# Designing a minibinder against DinB

The target is the bacterial damage-inducible protein DinB, or possibly one domain of it.

Target sequence: MAAHQTQMQGFAKYNLEFNGRLFALVAGLTDNERKKDLGAFFGSIHGTLNHILLADRIWLGRFARAFPDMAALQTATLVYQFSSLRDELCPDFAELSAQRRVTDQVIVSWAAELTDEQLASTMRYSNSQGQSREHPTWVAVAHMFNHQTHHRGQITTLLHQLGYDAGVTDFVAYVS

The site combines a loop containing Phe41 and Phe42, another carrying Leu85 and Arg86, and helices presenting Ala55, Ile58, Arg62 and several histidines. Ser128 and Arg133 lie along its edge.

The binder is a helical miniprotein of 73 residues, starting from this sequence: MDEEELRRVEDFLDAVENGRFSLYSLDEYKDKLREYHRLTAFTGDLELKRRIRDAAYAGAEYFGDDELVFQNW

Backbone model:
Amino acid sequence: MAAHQTQMQGFAKYNLEFNGRLFALVAGLTDNERKKDLGAFFGSIHGTLNHILLADRIWLGRFARAFPDMAALQTATLVYQFSSLRDELCPDFAELSAQRRVTDQVIVSWAAELTDEQLASTMRYSNSQGQSREHPTWVAVAHMFNHQTHHRGQITTLLHQLGYDAGVTDFVAYVS
Amino acid sequence: MDEEELRRVEDFLDAVENGRFSLYSLDEYKDKLREYHRLTAFTGDLELKRRIRDAAYAGAEYFGDDELVFQNW
Repeated sequence: MAAHQTQMQGFAKYNLEFNGRLFALVAGLTDNERKKDLGAFFGSIHGTLNHILLADRIWLGRFARAFPDMAALQTATLVYQFSSLRDELCPDFAELSAQRRVTDQVIVSWAAELTDEQLASTMRYSNSQGQSREHPTWVAVAHMFNHQTHHRGQITTLLHQLGYDAGVTDFVAYVS
Repeated sequence: MDEEELRRVEDFLDAVENGRFSLYSLDEYKDKLREYHRLTAFTGDLELKRRIRDAAYAGAEYFGDDELVFQNW
């Protein structure tokens, strides 16, 4: 298995396992604690988690359009359209948790299908103005995982400030 | 954040909240939004931070550029 494939599968595994632990911890908070504006860019822990899910599904939709034969993306719940960027996919935390789990399983399956040829290719998509965007595919894939990790770092900081231990976050602890 | 910087942030937010997006090109809007996020990031002013976030959403809708919301904030 080539290094690009192995790396992306490692990121998907890390994402699935860390999100599982993170959501279990967040489930122990009250709904008020989850939704309180704590000064993060997206306000609350709950708001930030919804933002990550929306971004992931938008990216997965772009990958599905760029590579229409990928089996994992044909059966997944994806966000191809939404009425507003302000839309909160899951106002209810239990639904957010269930949708995160479903999406993480899709990401693991999709990462297992990615080939070095796909990852080395140029990916194109259109923004909401119809303007064309291009990236090397591996950069777009890496960006989706990097964006998740960035926001999870914000969430773990907020959790620590509330007095909750986020546990082990080290990538090397999850992928071996 | 000094008094002049705060005035610039508030002038920008007031303009956006009154729908005056035509004062800015997309590139100018992106630059101002990033600068004013940086200026407000370490303050305890939750209302000012919320107004910056709302400006990101409003700009993304007006200019049609979802990167105003999805960049790493």

All structures and binding effects here are computed, and none is an experimental measurement. Each trial applies its swaps to the baseline, the best design so far, and is compared with it.

## Trial 1: K49L/A60G

Both swaps fall in the binder's third helix, where Lys49 rests against target Gly39 and Ala60 grazes target Leu85. The variant is a much poorer predicted binder, with no reliable pose. Glycine may weaken the helix, or leucine may suit the loop poorly, but the effects cannot be separated.

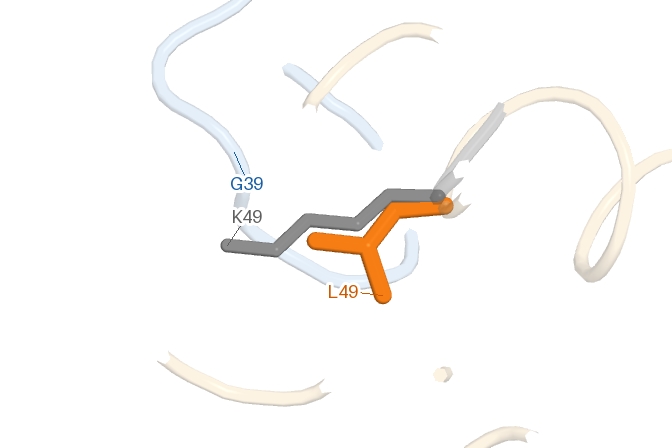
K49L near target Gly39, with the variant laid onto the earlier pose; close-ups show the old side chain in gray, the new in orange and target residues in blue. These views use one predicted model apiece and draw its polar contacts as dashes; some don't hold up in repeat predictions, and the text doesn't count them.

## Trial 2: E10L/D54E

Binder Glu10, in the first helix, has no lasting target contact, while Asp54, in the third, forms a salt bridge with target Arg86. The modelled interface improves, and this becomes the baseline. Glu54 keeps the bridge, Leu10 stays clear of the target, and binder Leu46 now meets target Asp37. Glutamate offers more reach and favors helices more than aspartate does, though either swap could account for the gain.

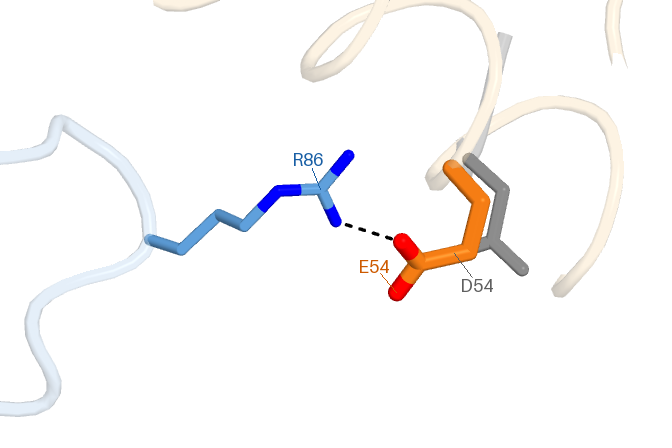
D54E beside target Arg86.

## Trial 3: D66E

Asp66, in the binder's fourth helix, pairs with target Arg62. Lengthening it is predicted to destabilize the complex. Glu66 trades that salt bridge for contact with target Leu85 and hydrogen bonds to Ser128. The binder also loses its Leu46 contact and the backbone hydrogen bond from Trp73 to target His150. The shorter acid seems better placed for Arg62.

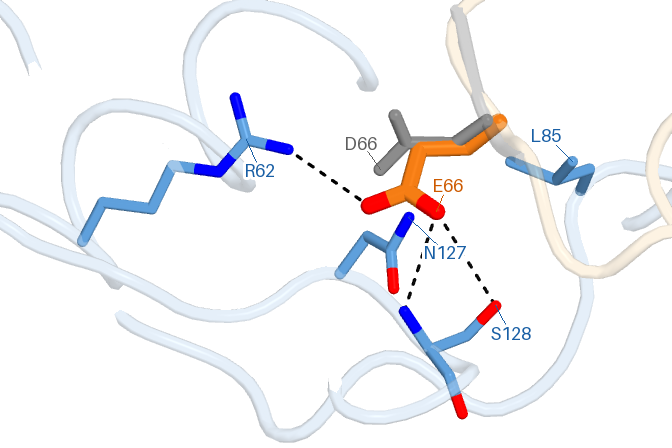
D66E among target Arg62, Leu85, Asn127 and Ser128.

## Trial 4: I52Y

Binder Ile52, in the third helix, only brushes target Phe41. Tyrosine here is predicted to be severely damaging, leaving the binding mode uncertain. The larger ring may crowd the target loop or the binder's own core.

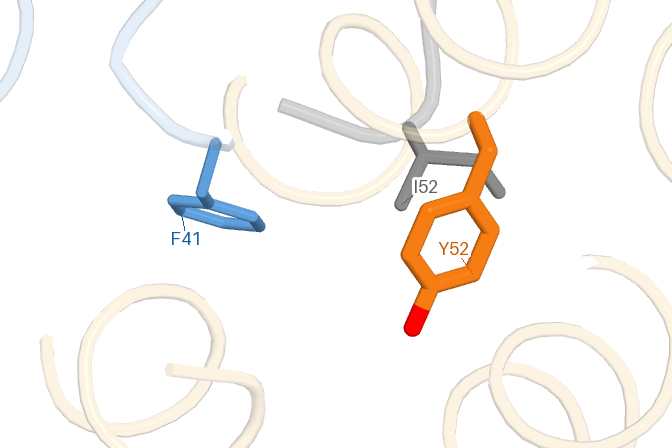
I52Y near target Phe41.

## Trial 5: R53K/Y57F

In the third helix, binder Arg53 hydrogen-bonds to the backbone of target Phe41 and lies against Phe41 and Phe42. Binder Tyr57 contacts target Phe42, Leu85 and Arg86. The modelled interface deteriorates sharply, and no dependable pose emerges. Both swaps look conservative, but together they remove a flat guanidinium group and a hydroxyl, either of which may matter.

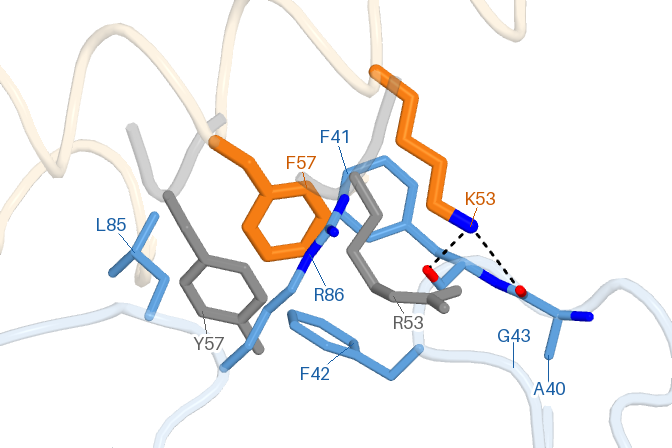
R53K/Y57F with target Phe41, Phe42, Leu85 and Arg86.

## Trial 6: R53W

This swap changes only Arg53, the binder residue lying along target Phe41 and Phe42. It is predicted to destabilize the complex greatly, and the binder's placement becomes unclear. Tryptophan offers aromatic surface but probably cannot reproduce arginine's combination of flexible reach and hydrogen bonding to the loop backbone.

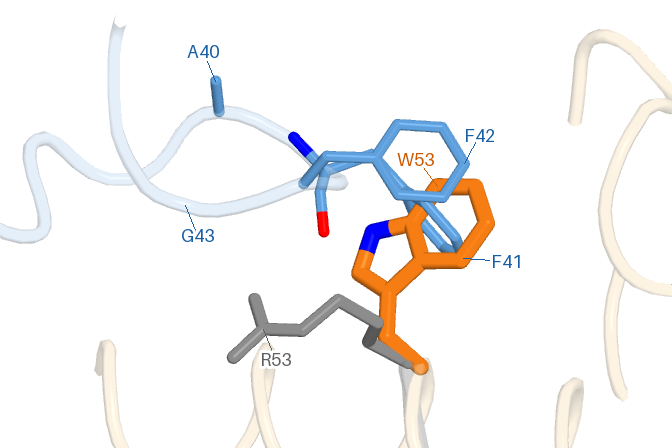
R53W laid onto the earlier pose beside target residues Ala40 to Gly43.

## Trial 7: E54N/N72F

Binder Glu54 pairs with target Arg86, and Asn72, in the binder's tail, sits against target His150. The result is a far poorer predicted binder without a settled pose. Losing the charge and pushing a bulky ring toward the histidines are both plausible causes.

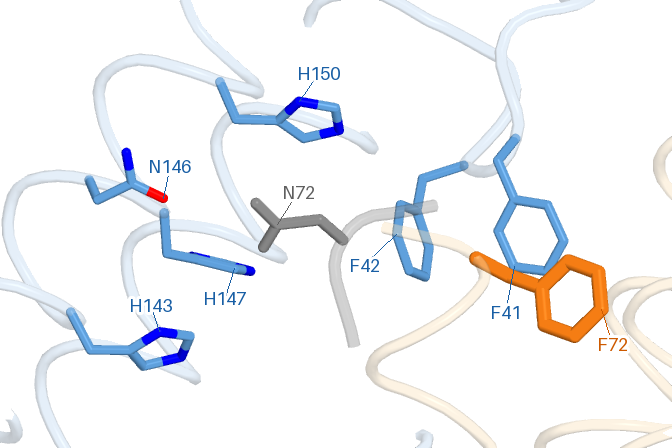
N72F laid onto the earlier pose near target His143, Asn146, His147 and His150.

## Trial 8: F42G

The binder's own Phe42, in the loop between its second and third helices, makes no persistent contact with the target. Glycine is predicted to be advantageous and joins the baseline. It makes no steady contact either, so the interface does not explain the gain. Glycine may let the loop turn more easily.

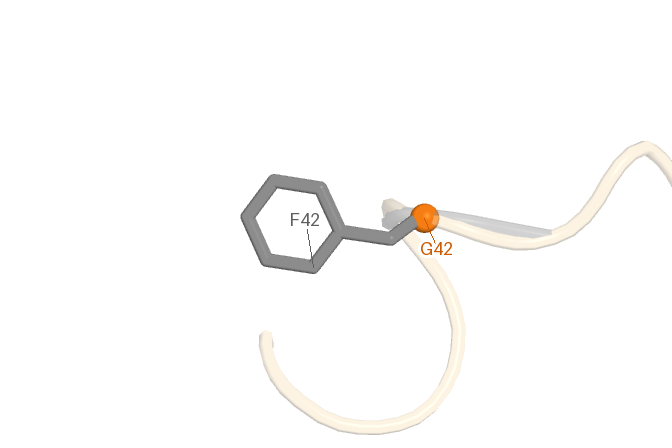
F42G in the binder, with no target residue close enough to draw.

## Trial 9: E54Q

Binder Glu54, salt-bridged to target Arg86, becomes its neutral counterpart. The modelled interface deteriorates. Gln54 still hydrogen-bonds to Arg86, and binder Asp66 gains a contact with target Phe82. Since the two side chains are nearly the same size, the loss points to the value of the negative charge.

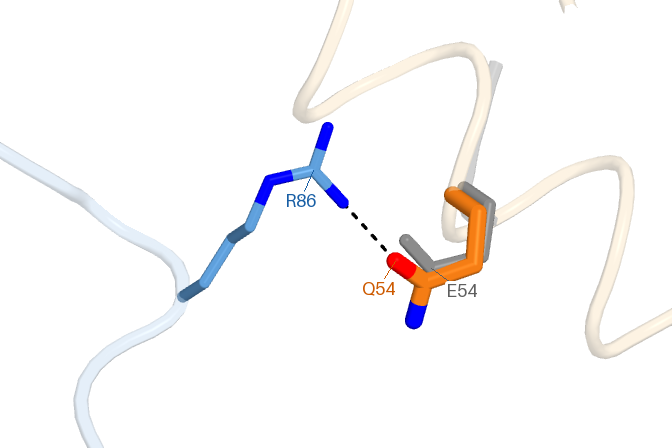
E54Q beside target Arg86.

## Trial 10: R53T/N72K

Binder Arg53 engages the target's Phe41 loop, while Asn72 now hydrogen-bonds to target Asn146 as well as touching His150. The pair of swaps is predicted to be highly damaging, and no convincing pose remains. Threonine is probably too short to reach the loop backbone, and lysine may fit poorly among the histidines. Neither can be blamed alone.

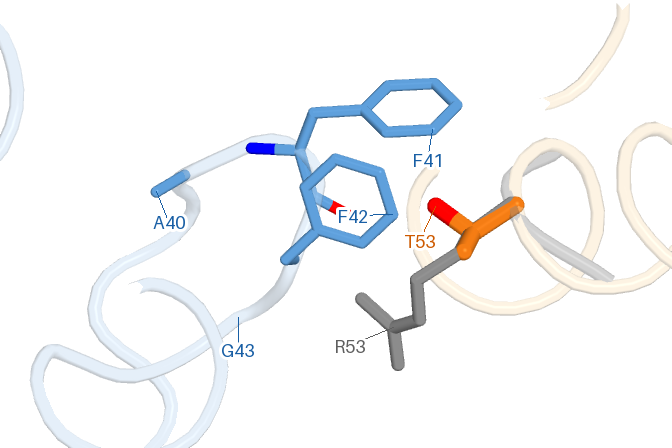
R53T laid onto the earlier pose beside target residues Ala40 to Gly43.

## Trial 11: A58E

Ala58, in the binder's third helix, makes only glancing contact with target Arg86. Glutamate gives a poorer predicted binder. It forms a salt bridge with Arg86, but binder Glu61 loses its own. The acids apparently compete for one arginine, so the extra charge may add only repulsion.

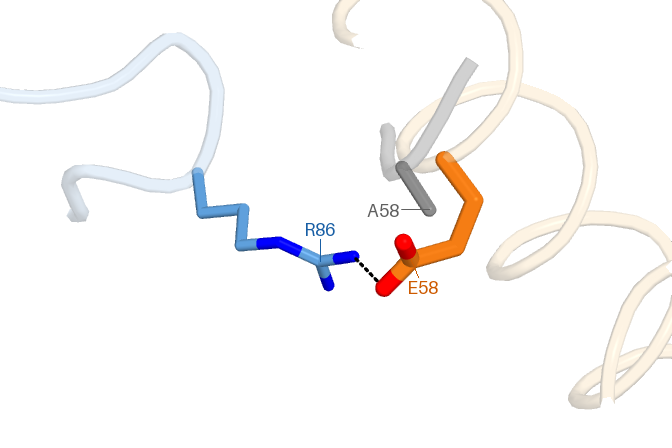
A58E beside target Arg86.

## Trial 12: E67A/F70E

In the fourth helix, binder Glu67 pairs with target Arg133, and Phe70 nestles among target His51, Leu54, Ala55, Ile58 and Leu85. The modelled interface deteriorates severely, with no trustworthy pose. Placing a charge in a largely nonpolar pocket is a likely cause, although the removed salt bridge may contribute.

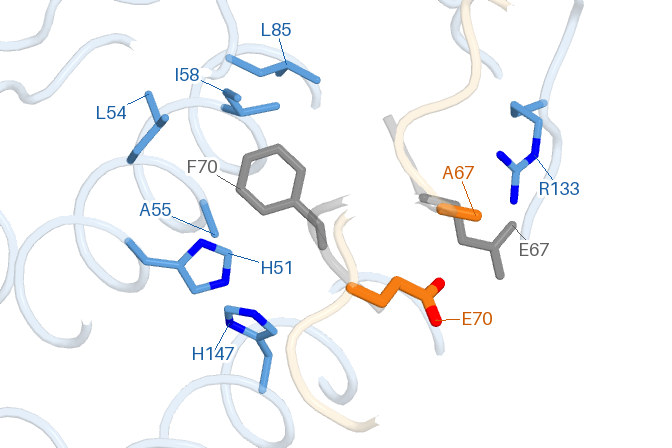
E67A/F70E laid onto the earlier pose, with target His51, Ala55, Ile58, Leu85 and Arg133.

## Trial 13: D66E/Q71M

Binder Asp66 bridges to target Arg62 and touches Leu85, whereas Gln71, in the tail, has no stable target contact. These swaps are predicted to destabilize the complex. Glu66 keeps the Leu85 contact but again gives up Arg62, and Met71 finds no partner. The repeat supports the idea that position 66 needs the shorter acid.

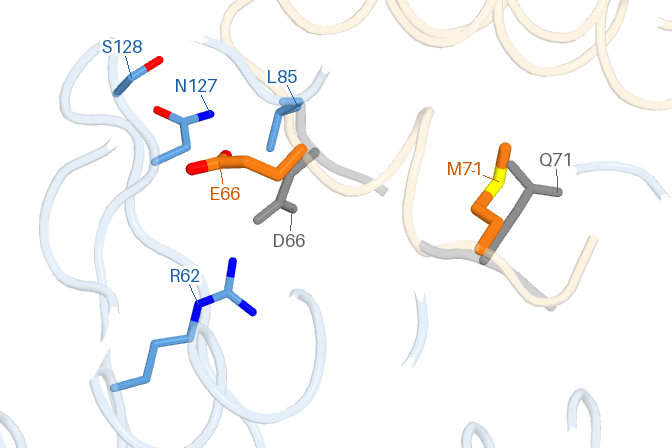
D66E/Q71M with target Arg62, Leu85, Asn127 and Ser128.

## Trial 14: E61W/Y62Q

Late in the third helix, binder Glu61 pairs with target Arg86, and Tyr62 lightly touches target Gln129. The variant is a much poorer predicted binder that cannot be placed with confidence. Tryptophan removes a charge and adds bulk, while losing tyrosine might loosen the binder's fold. Their shares are unknown.

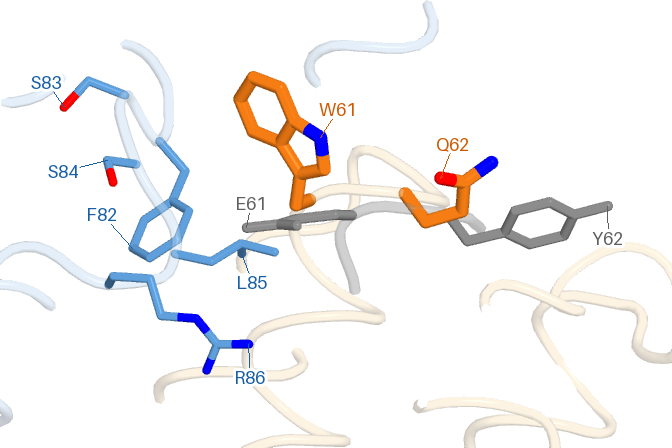
E61W/Y62Q near target residues Phe82 to Arg86.

## Trial 15: N72P

Asn72, in the binder's tail, hydrogen-bonds to target Asn146 and leans on His150. Proline is predicted to be strongly damaging. It retains the His150 contact but loses the hydrogen bond. Binder Val69 also leaves target Leu85, while Asp66 picks up Phe82. Proline's missing polar group and restricted backbone may both disturb how the tail sits.

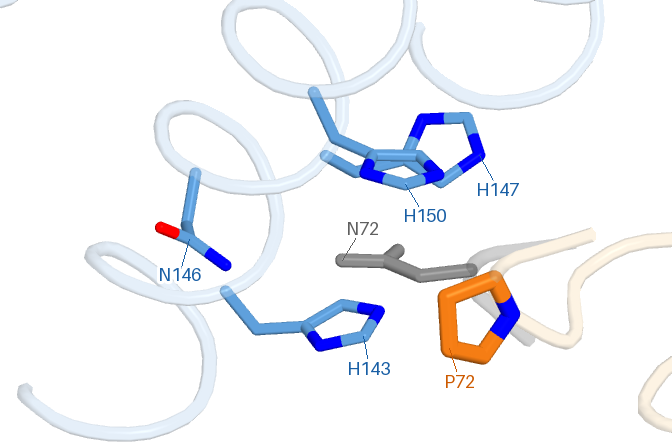
N72P among target His143, Asn146, His147 and His150.

## Trial 16: Y57F

This swap removes only the hydroxyl from binder Tyr57, which contacts target Phe42, Leu85 and Arg86. The modelled interface deteriorates. Phe57 keeps all those neighbors, but a salt bridge between binder Asp65 and target Arg133 disappears. The local contacts do not reveal the hydroxyl's role. The milder loss than in trial 5 suggests that R53K added to the damage there.

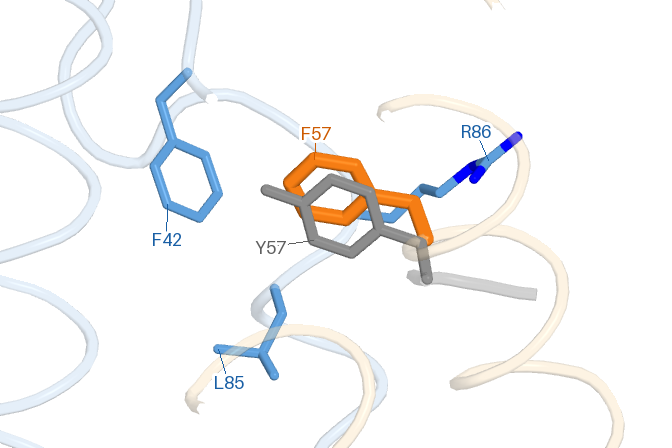
Y57F against target Phe42, Leu85 and Arg86.

## Trial 17: F70L

Binder Phe70 occupies the pocket lined by target His51, Leu54, Ala55, Ile58 and Leu85. Leucine makes a better predicted binder and is kept. It touches only Ala55 and Ile58 of that group, but adds a backbone hydrogen bond to target His147. A smaller nonpolar side chain may let the helix settle closer.

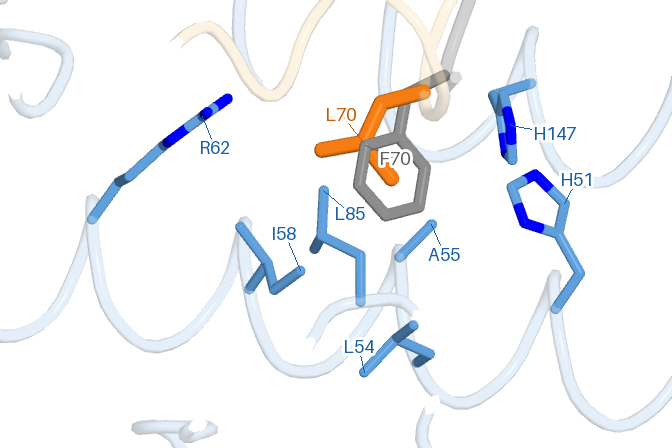
F70L among target His51, Leu54, Ala55, Ile58, Arg62, Leu85 and His147.

## The final design

The best design carries E10L/F42G/D54E/F70L. It is a far better predicted binder than the start, with a confidently modelled interface.

Final sequence: MDEEELRRVLDFLDAVENGRFSLYSLDEYKDKLREYHRLTAGTGDLELKRRIREAAYAGAEYFGDDELVLQNW

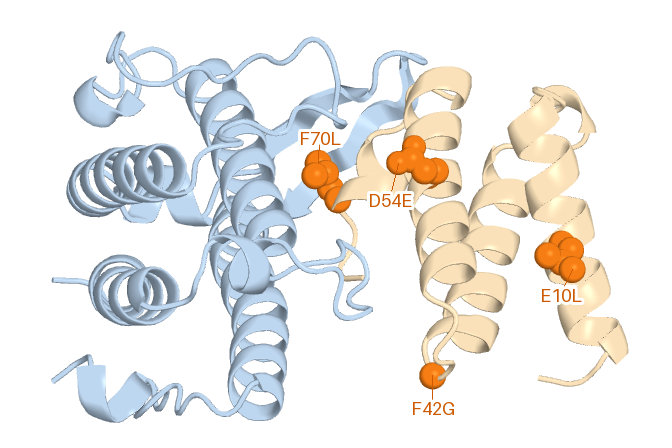
The final complex, with the target pale blue, the binder pale orange and side chains that differ from the start as orange spheres.

## What this target wants

The predictions favor a binder that covers target Phe41 and Phe42. Binder Arg53 combines packing there with a hydrogen bond to the backbone, and every variant replacing it fares much worse. Tyr57 is preferred over phenylalanine. His37, Ala56, Val69 and Trp73 complete this patch but are untested.

The target's arginines favor precisely placed acids: a negative charge at binder position 54 for Arg86, and aspartate at 66 for Arg62. Binder Asp65 pairs with Arg133 in the final model. The Glu61 and Glu67 bridges are absent there, so their importance is less certain.

The pocket at target Ala55 and Ile58 favors a moderate-sized nonpolar residue, leucine, at binder position 70. Asparagine at 72 suits target Asn146 and the nearby histidines. Away from the interface, glycine is favored at binder position 42.

The predictions argue against tyrosine at binder position 52, an extra acid at 58, glutamate at 66, proline at 72 and, probably, a charge at 70.